Side-chain swaps in a minibinder against a DUF4280 domain-containing protein

The target is a DUF4280 domain-containing protein from Flavobacteriales.

Target sequence: MPQKITDTAQLSCNQGTTPSNLSVTSQNFSTAEGKYIATEQDKQANTNIKPFGQCKLKPTSGGYLPCIPAPTVWQKTTEKDTINNYKILTEDSFCMCGTGGKIEVADKGHGEKHEIKQ

Starting binder: SELEKEMQKHIDKLENELDKKTLEDLMKQMITAYKSHAKNPKARKSFIDYLKSEFKPVVGPMPEPEDSPEGLEKFLVEMMKKMVEFLIKVNAHQ

Backbone model:
């Protein structure tokens, strides 16, 4: 069963060169290991979903240009479990980028197993 | 849009077709990013800080723009100008 993810969760884009860390701003009271649990509202470019280094979809004669994230909505969130009526992000959650990449969870952001309620 | 027209003027100086296509696509992404960041001062500042840091190898240091949507707009045009200058120099060394 996929675990909830938190602030500092590692995200990766299949077209990016470098992973980045999720920043949670949607709520500040539910935690795992002292870190705020991420919700579907944590989808704002540069605020929540930070750039993934260079973007392989932006080739130039001088190399790839840096990522400018264009995230859409989070998918594969929890079906029933919510915080503030927002669905919770898990290790299986993903978000498509308007440039064409797929943003996935590479690390849940906390070092221990954390049970979720479906 | 006026932002698009200003950026396109710089992009039009490129002769390399791959560079031109990539920067035209980037221009569309920047316009979308402008619309989503310009009116929120915190989001605007964060976006500018990102661009200054990550694009520094391409555009060099960028001065802090005026804290306004118009400041972000001018920053994006200047950044596009510097990216075009960078790519022209790259092509001159090839």
């Amino acid at each position: 069963m996929p675990q909830k993810i938190t602030d500092t969760a590692q995200l990766s884009c299949n077209q990016g060169t470098t992973p980045s860390n999720l920043s949670v701003t949607s709520q500040n009271f539910s935690t795992a290991e002292g870190k705020y649990i991420a919700t579907e509202q944590d989808k704002q470019a540069n605020t929540n979903i930070k750039p993934f280094g260079q973007c392989k979809l932006k080739p130039t004669s001088g190399g790839y240009l840096p990522c400018i994230p264009a995230p859409t909505v989070w998918q594969k969130t929890t079906e029933k479990d919510t915080i503030n009526n927002y669905k919770i992000l898990t290790e299986d959650s993903f978000c498509m980028c308007g440039t064409g990449g797929k943003i996935e969870v590479a690390d849940k952001g906390h070092g221990e197993k954390h049970e979720i309620k479906q | 849009s006026e932002l698009e027209k200003e950026m396109q003027k710089h992009i039009d100086k490129l002769e390399n077709e791959l560079d031109k296509k990539t920067l035209e696509d980037l221009m569309k992404q920047m316009i979308t990013a402008y619309k989503s960041h310009a009116k929120n001062p915190k989001a605007r500042k964060s976006f500018i800080d990102y661009l200054k840091s990550e694009f520094k190898p391409v555009v060099g240091p960028m001065p802090e723009p005026e804290d306004s949507p118009e400041g972000l707009e001018k920053f994006l045009v200047e950044m596009m100008k510097k990216m075009v200058e960078f790519l022209i120099k790259v092509n001159a060394h090839q």

All structures and binding outcomes here are a computer model's predictions, not measurements.

Q: In predicted binding, is the S53T variant an improvement or a regression over the starting design?

A: Neither; it performs on par. Threonine adds a methyl group to binder Ser53 in helix 3, but neither side chain keeps steady contact with the target. The starting design remains the reference, the best design so far, on which each variant is built.

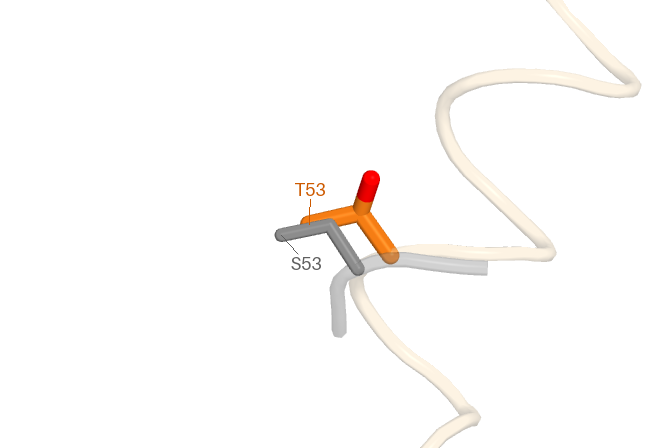
S53T, with the old side chain gray and the new one orange; target residues, otherwise blue, are too distant to be drawn. These views use one predicted model apiece and draw its polar contacts as dashes; the discussion ignores those that don't recur across predictions.

Q: Assume N16G, F55V and F86S are introduced. Is binding predicted to drop?

A: Yes, it is predicted to drop. In the reference, binder Phe55 in helix 3 rests against target Pro66 and Ile68, while binder Asn16 and Phe86 only graze target Ser61 and Gly62, respectively. The variant cannot be placed reliably on the target. Losing the ring at 55 may remove useful nonpolar contact, but the three swaps cannot be separated.

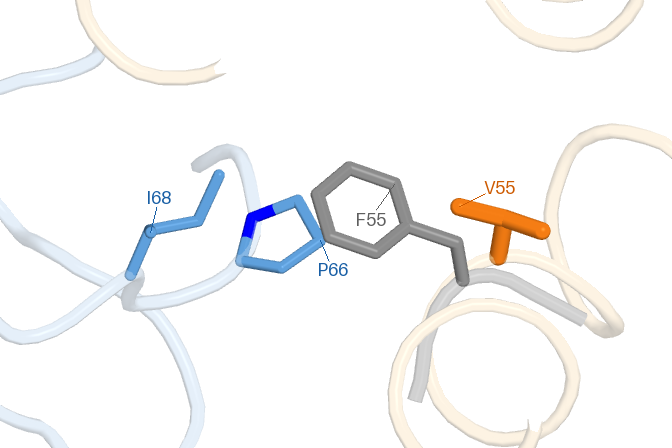
F55V beside target Pro66 and Ile68.

Q: How would binding shift if the binder took on L18F, T22I and F47L?

A: It would be expected to weaken. In helix 2, binder Leu18 and Thr22 lie against target Pro59 and Thr60, with Thr22 hydrogen bonding to the Pro59 backbone. Binder Phe47 in helix 3 meets target Ile68. Isoleucine lacks threonine's hydroxyl, a possible cost, but the variant's position is too uncertain to show which contacts survive.

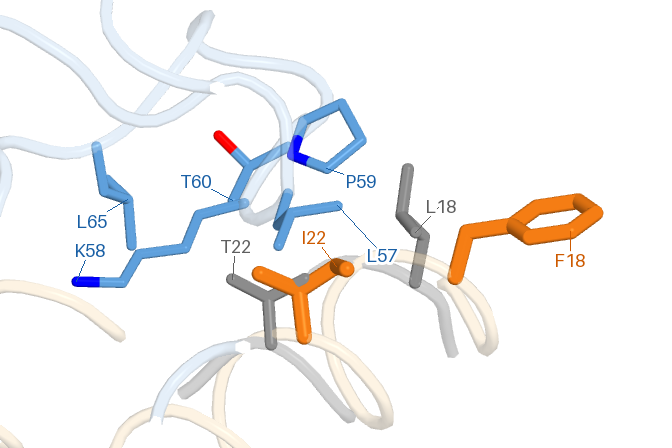
T22I and L18F with target Lys58, Pro59, Thr60 and Leu65.

Q: Does L87A improve complementarity at the interface?

A: No, predicted binding worsens greatly. Binder Leu87 in helix 4 sits against target Thr60, and with alanine the model finds no convincing arrangement of the complex. This lone swap suggests that leucine's bulk matters, either to cover Thr60 or to brace the binder's own helices.

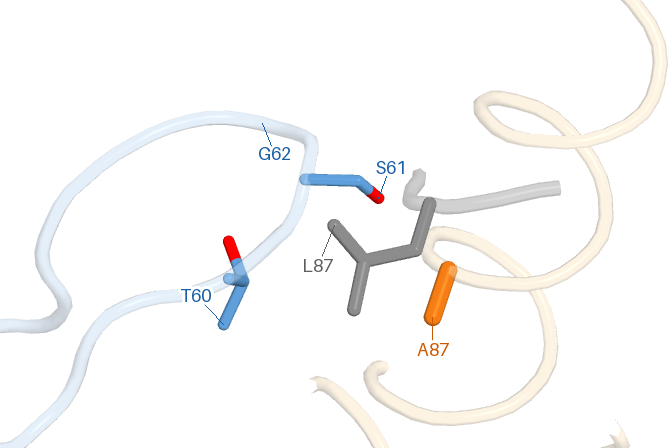
L87A near target Thr60, Ser61 and Gly62.

Q: How is binding affected by E54D?

A: Very positively, the model predicts. Binder residue 54 in helix 3 touches target Pro66 before and after, while binder Tyr50 gains contact with target Lys50. Aspartate keeps the negative charge but is one methylene shorter, which may let the helix settle better against the target's loops. This variant becomes the reference.

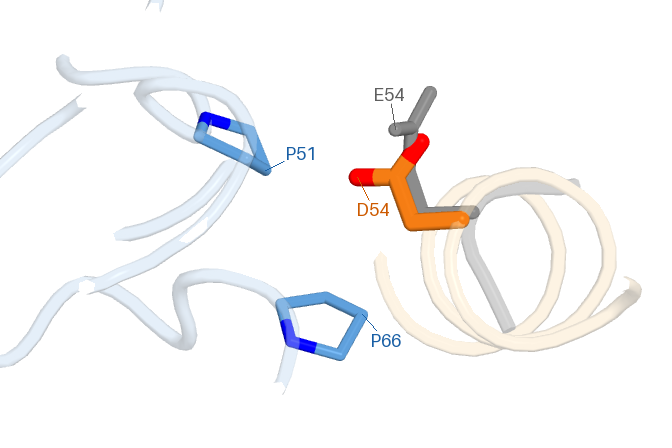
E54D beside target Pro51 and Pro66.

Q: With Asp54 in place, what effect does S53T have on how well the binder recognises the target?

A: Predicted recognition looks essentially the same. Binder position 53 still makes no lasting contact with either side chain, and the swap is not kept.

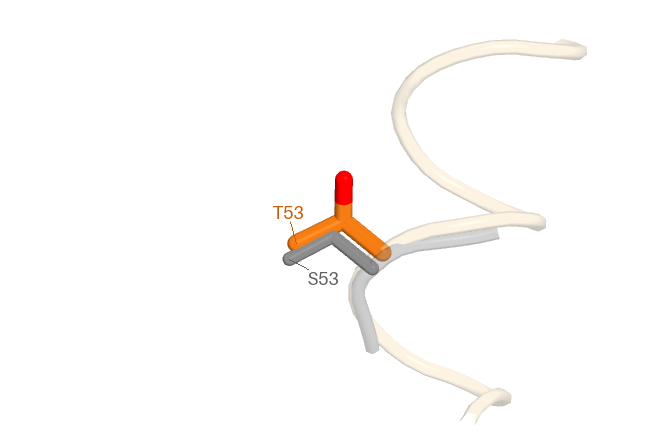
S53T, with no target residue near enough to be drawn.

Q: Is the variant with L18K, H37T and D54W an improvement or a regression over the reference?

A: A large predicted regression. Binder Lys18 only brushes target Pro59, where leucine covers Pro59 and Thr60. In helix 2, binder Thr37 loses histidine's hydrogen bonds to target Asn46 and the Ala45 backbone, perhaps for lack of reach. Binder Trp54 keeps target Pro66 and adds Gly53, but binder Met30 leaves target Ile68, and binder Tyr50 leaves target Asn46 and Lys50. No single swap can be blamed.

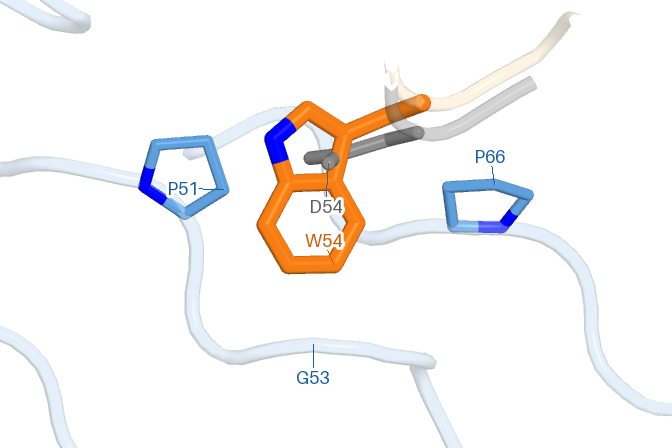
D54W with target Pro51, Gly53 and Pro66.

Q: Suppose T22L, S46Q and F47Y are introduced. Is binding predicted to drop?

A: Yes, a steep drop is predicted. Binder Ser46 and Phe47 in helix 3 have only faint contact with the target in this reference, whereas binder Thr22 hydrogen bonds to the backbone of target Pro59. A leucine side chain cannot form such a bond, though without a dependable model of the complex the cause stays open.

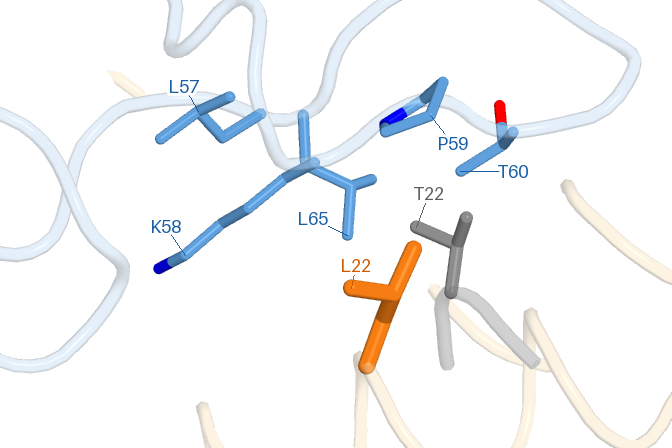
T22L among target Lys58, Pro59, Thr60 and Leu65.

Q: How would binding shift with T22D, Q29Y and H37T?

A: It would be expected to weaken sharply. The swaps replace binder Thr22 and His37, both hydrogen bonded to the target, and enlarge binder Gln29, which skims target Lys58 and Thr99. Charged aspartate cannot donate a hydrogen bond to a backbone carbonyl as threonine can. That may contribute, but the variant has no trustworthy placement to inspect.

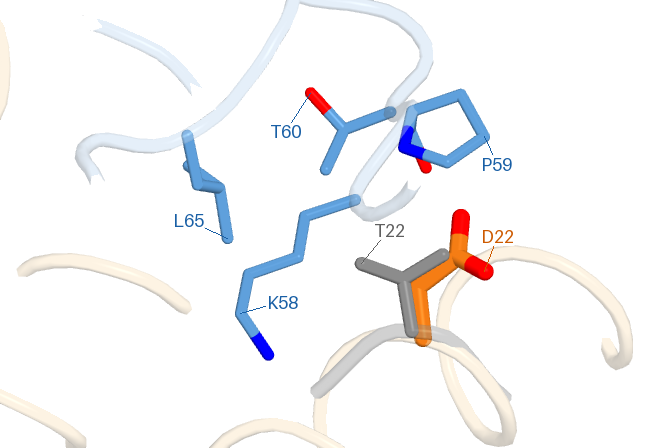
T22D, with the variant laid onto the reference's pose, near target Lys58, Pro59, Thr60 and Leu65.

Q: Do N16D, F47Y and L51M improve the fit to the target?

A: No, computed binding is much worse. Binder Asp16, in a loop, loses a faint contact with target Ser61. In helix 3, binder Tyr47 stays marginal and binder Met51 meets target Ile68 as leucine does. Elsewhere, binder Leu18 and Asp19 lose their packing against target Thr60, and binder Met30 leaves target Ile68, although binder Tyr50 and Phe86 gain contacts. The swapped residues' own contacts do not explain so large a decline.

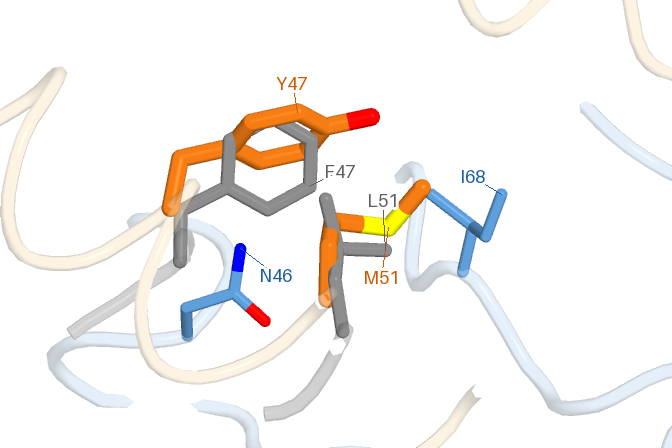
F47Y and L51M beside target Asn46 and Ile68.

Q: How is binding affected by Y50W?

A: Very negatively, according to the prediction. Binder Tyr50 lies against target Asn46, Lys50 and Pro51; tryptophan keeps Asn46 and Pro51 but trades Lys50 for Ile68. Since this is the only swap, the site appears to prefer tyrosine's smaller ring or its hydroxyl.

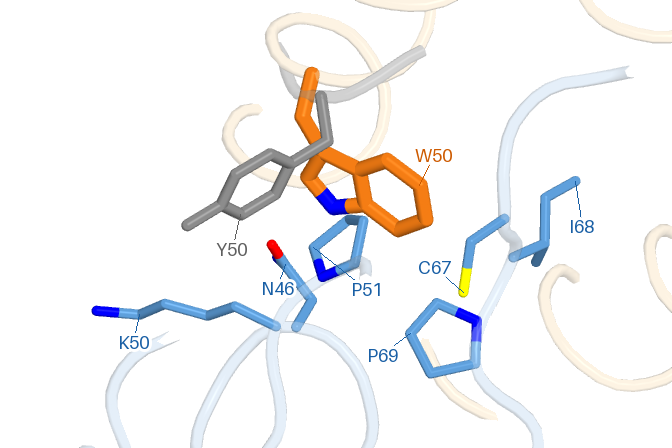
Y50W with target Asn46, Lys50, Pro51 and Ile68.

Q: What do L18K, H37T and V90L do to recognition of the target?

A: Predicted recognition suffers badly. In the reference, binder Val90 in helix 4 fits against target Ser61 and Gly62, where leucine might be crowded. However, L18K and H37T also alter contacting residues and appear together in an earlier losing variant. The modelled complex is too uncertain to divide the blame.

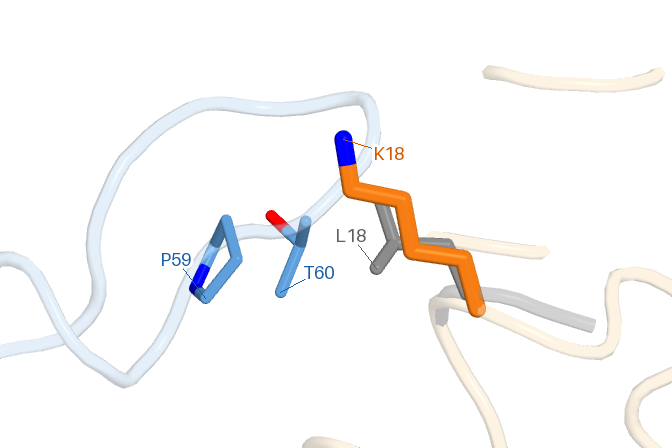
L18K near target Pro59 and Thr60.

Q: Do T22L, D54V and V58W together make an improvement or a regression?

A: A predicted regression. Binder Leu22 still touches target Lys58, Pro59 and Thr60 but loses the backbone hydrogen bond, and binder Val54 keeps target Pro66 without the charge. Binder Trp58 in helix 3 spreads over target Thr60, Gly62, Gly63 and Leu65, while binder Leu18 loses target Pro59 and Thr60. The new contacts apparently do not repay the losses.

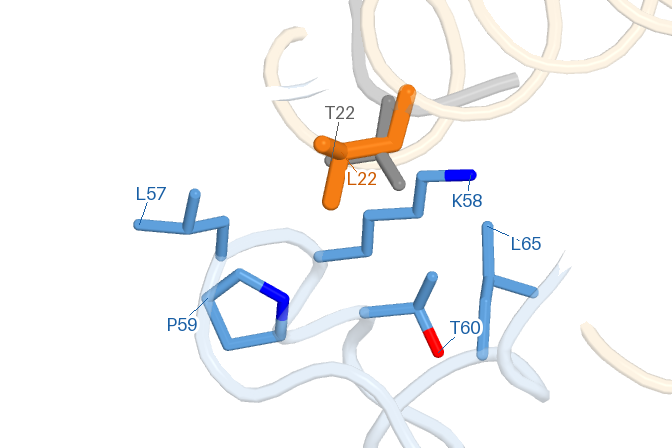
T22L beside target Lys58, Pro59, Thr60 and Leu65.

Q: Assume L18T, L26T and Q29E are introduced. Is binding predicted to drop?

A: No, it is predicted to rise. All three lie in helix 2. Where glutamine makes only glancing contact, binder Glu29 forms a salt bridge with target Lys58, hydrogen bonds to target Thr99 and touches target Ile68. Binder Thr26 meets target Leu65 instead of Lys58 and Ile68, and binder Thr18 retains target Pro59. Binder Thr22 and Phe86 also gain target Leu65 and Gly62, respectively. The charge pair is a plausible contributor, perhaps given room by the smaller residue 26, but no variant isolates it. All three swaps enter the reference.

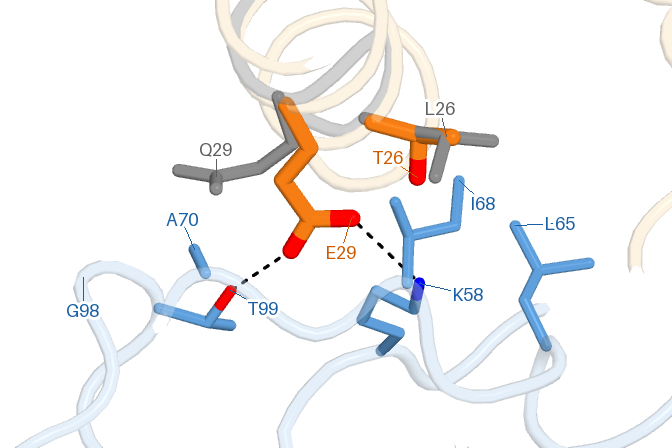
Q29E and L26T with target Lys58, Leu65, Ile68 and Thr99.

Q: How would binding shift if this reference took on A43T, F47L and F55V?

A: It would be expected to weaken greatly. Binder residues 43 and 47 in helix 3 remain peripheral, but binder Val55 loses phenylalanine's contacts with target Pro66 and Ile68. Binder His37 also loses its bond to target Asn46, and binder Tyr50 leaves target Lys50. Valine seems too short for this nonpolar patch, although the accompanying swaps may contribute.

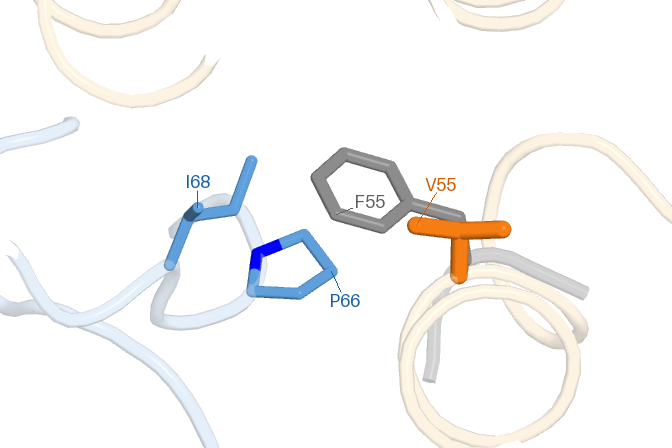
F55V next to target Pro66 and Ile68.

Q: Do Y50R, F86V and V90P improve complementarity at the interface?

A: No, modelled binding worsens. Binder Arg50 keeps tyrosine's partners and hydrogen bonds to target Asn46, while binder His37 loses its own bond there. Binder Val86 loses target Gly62, and binder Pro90 loses target Ser61 and Gly62. Proline may also distort helix 4, though its effect is not separated from the others. The reference stands.

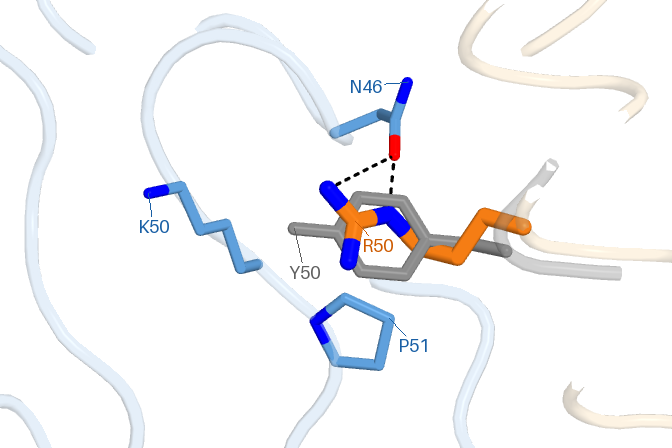
Y50R with target Asn46, Lys50 and Pro51.

The best design overall carries L18T, L26T, Q29E and E54D, and is predicted to bind far better than the start.

Final binder: SELEKEMQKHIDKLENETDKKTLEDTMKEMITAYKSHAKNPKARKSFIDYLKSDFKPVVGPMPEPEDSPEGLEKFLVEMMKKMVEFLIKVNAHQ

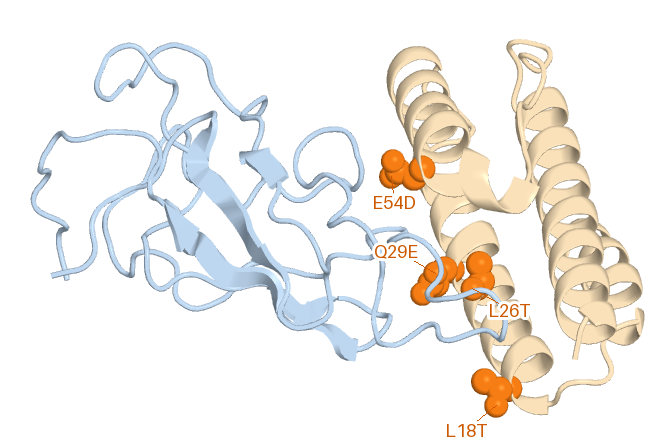
The final complex, with the target pale blue, the binder pale orange and the side chains that differ from the start as orange spheres.

The predictions favor a binder whose helices meet the target's loops with closely sized side chains. In helix 2, that means a small hydrogen bond donor, Thr22, for the backbone of target Pro59, with Asp19 bonding to target Ser61 and His37 reaching target Ala45 and Asn46. An acidic residue at 29, facing target Lys58, is favored in combination with threonines at 18 and 26.

In helix 3, the predictions favor tyrosine at 50, the short acid aspartate at 54 beside target Pro66, and nonpolar Leu51 and Phe55 against target Ile68. Position 53 accepts serine or threonine. In helix 4, they favor leucine at 87 against target Thr60, with binder Phe86, Val90 and Asn91 lining target Ser61 and Gly62.

The clearest swaps to avoid are L87A and Y50W, each very costly to predicted binding on its own. Evidence from combined swaps also argues, less firmly, against removing the hydroxyl at 22, shortening His37 or Phe55, and adding bulk merely to touch more of the target.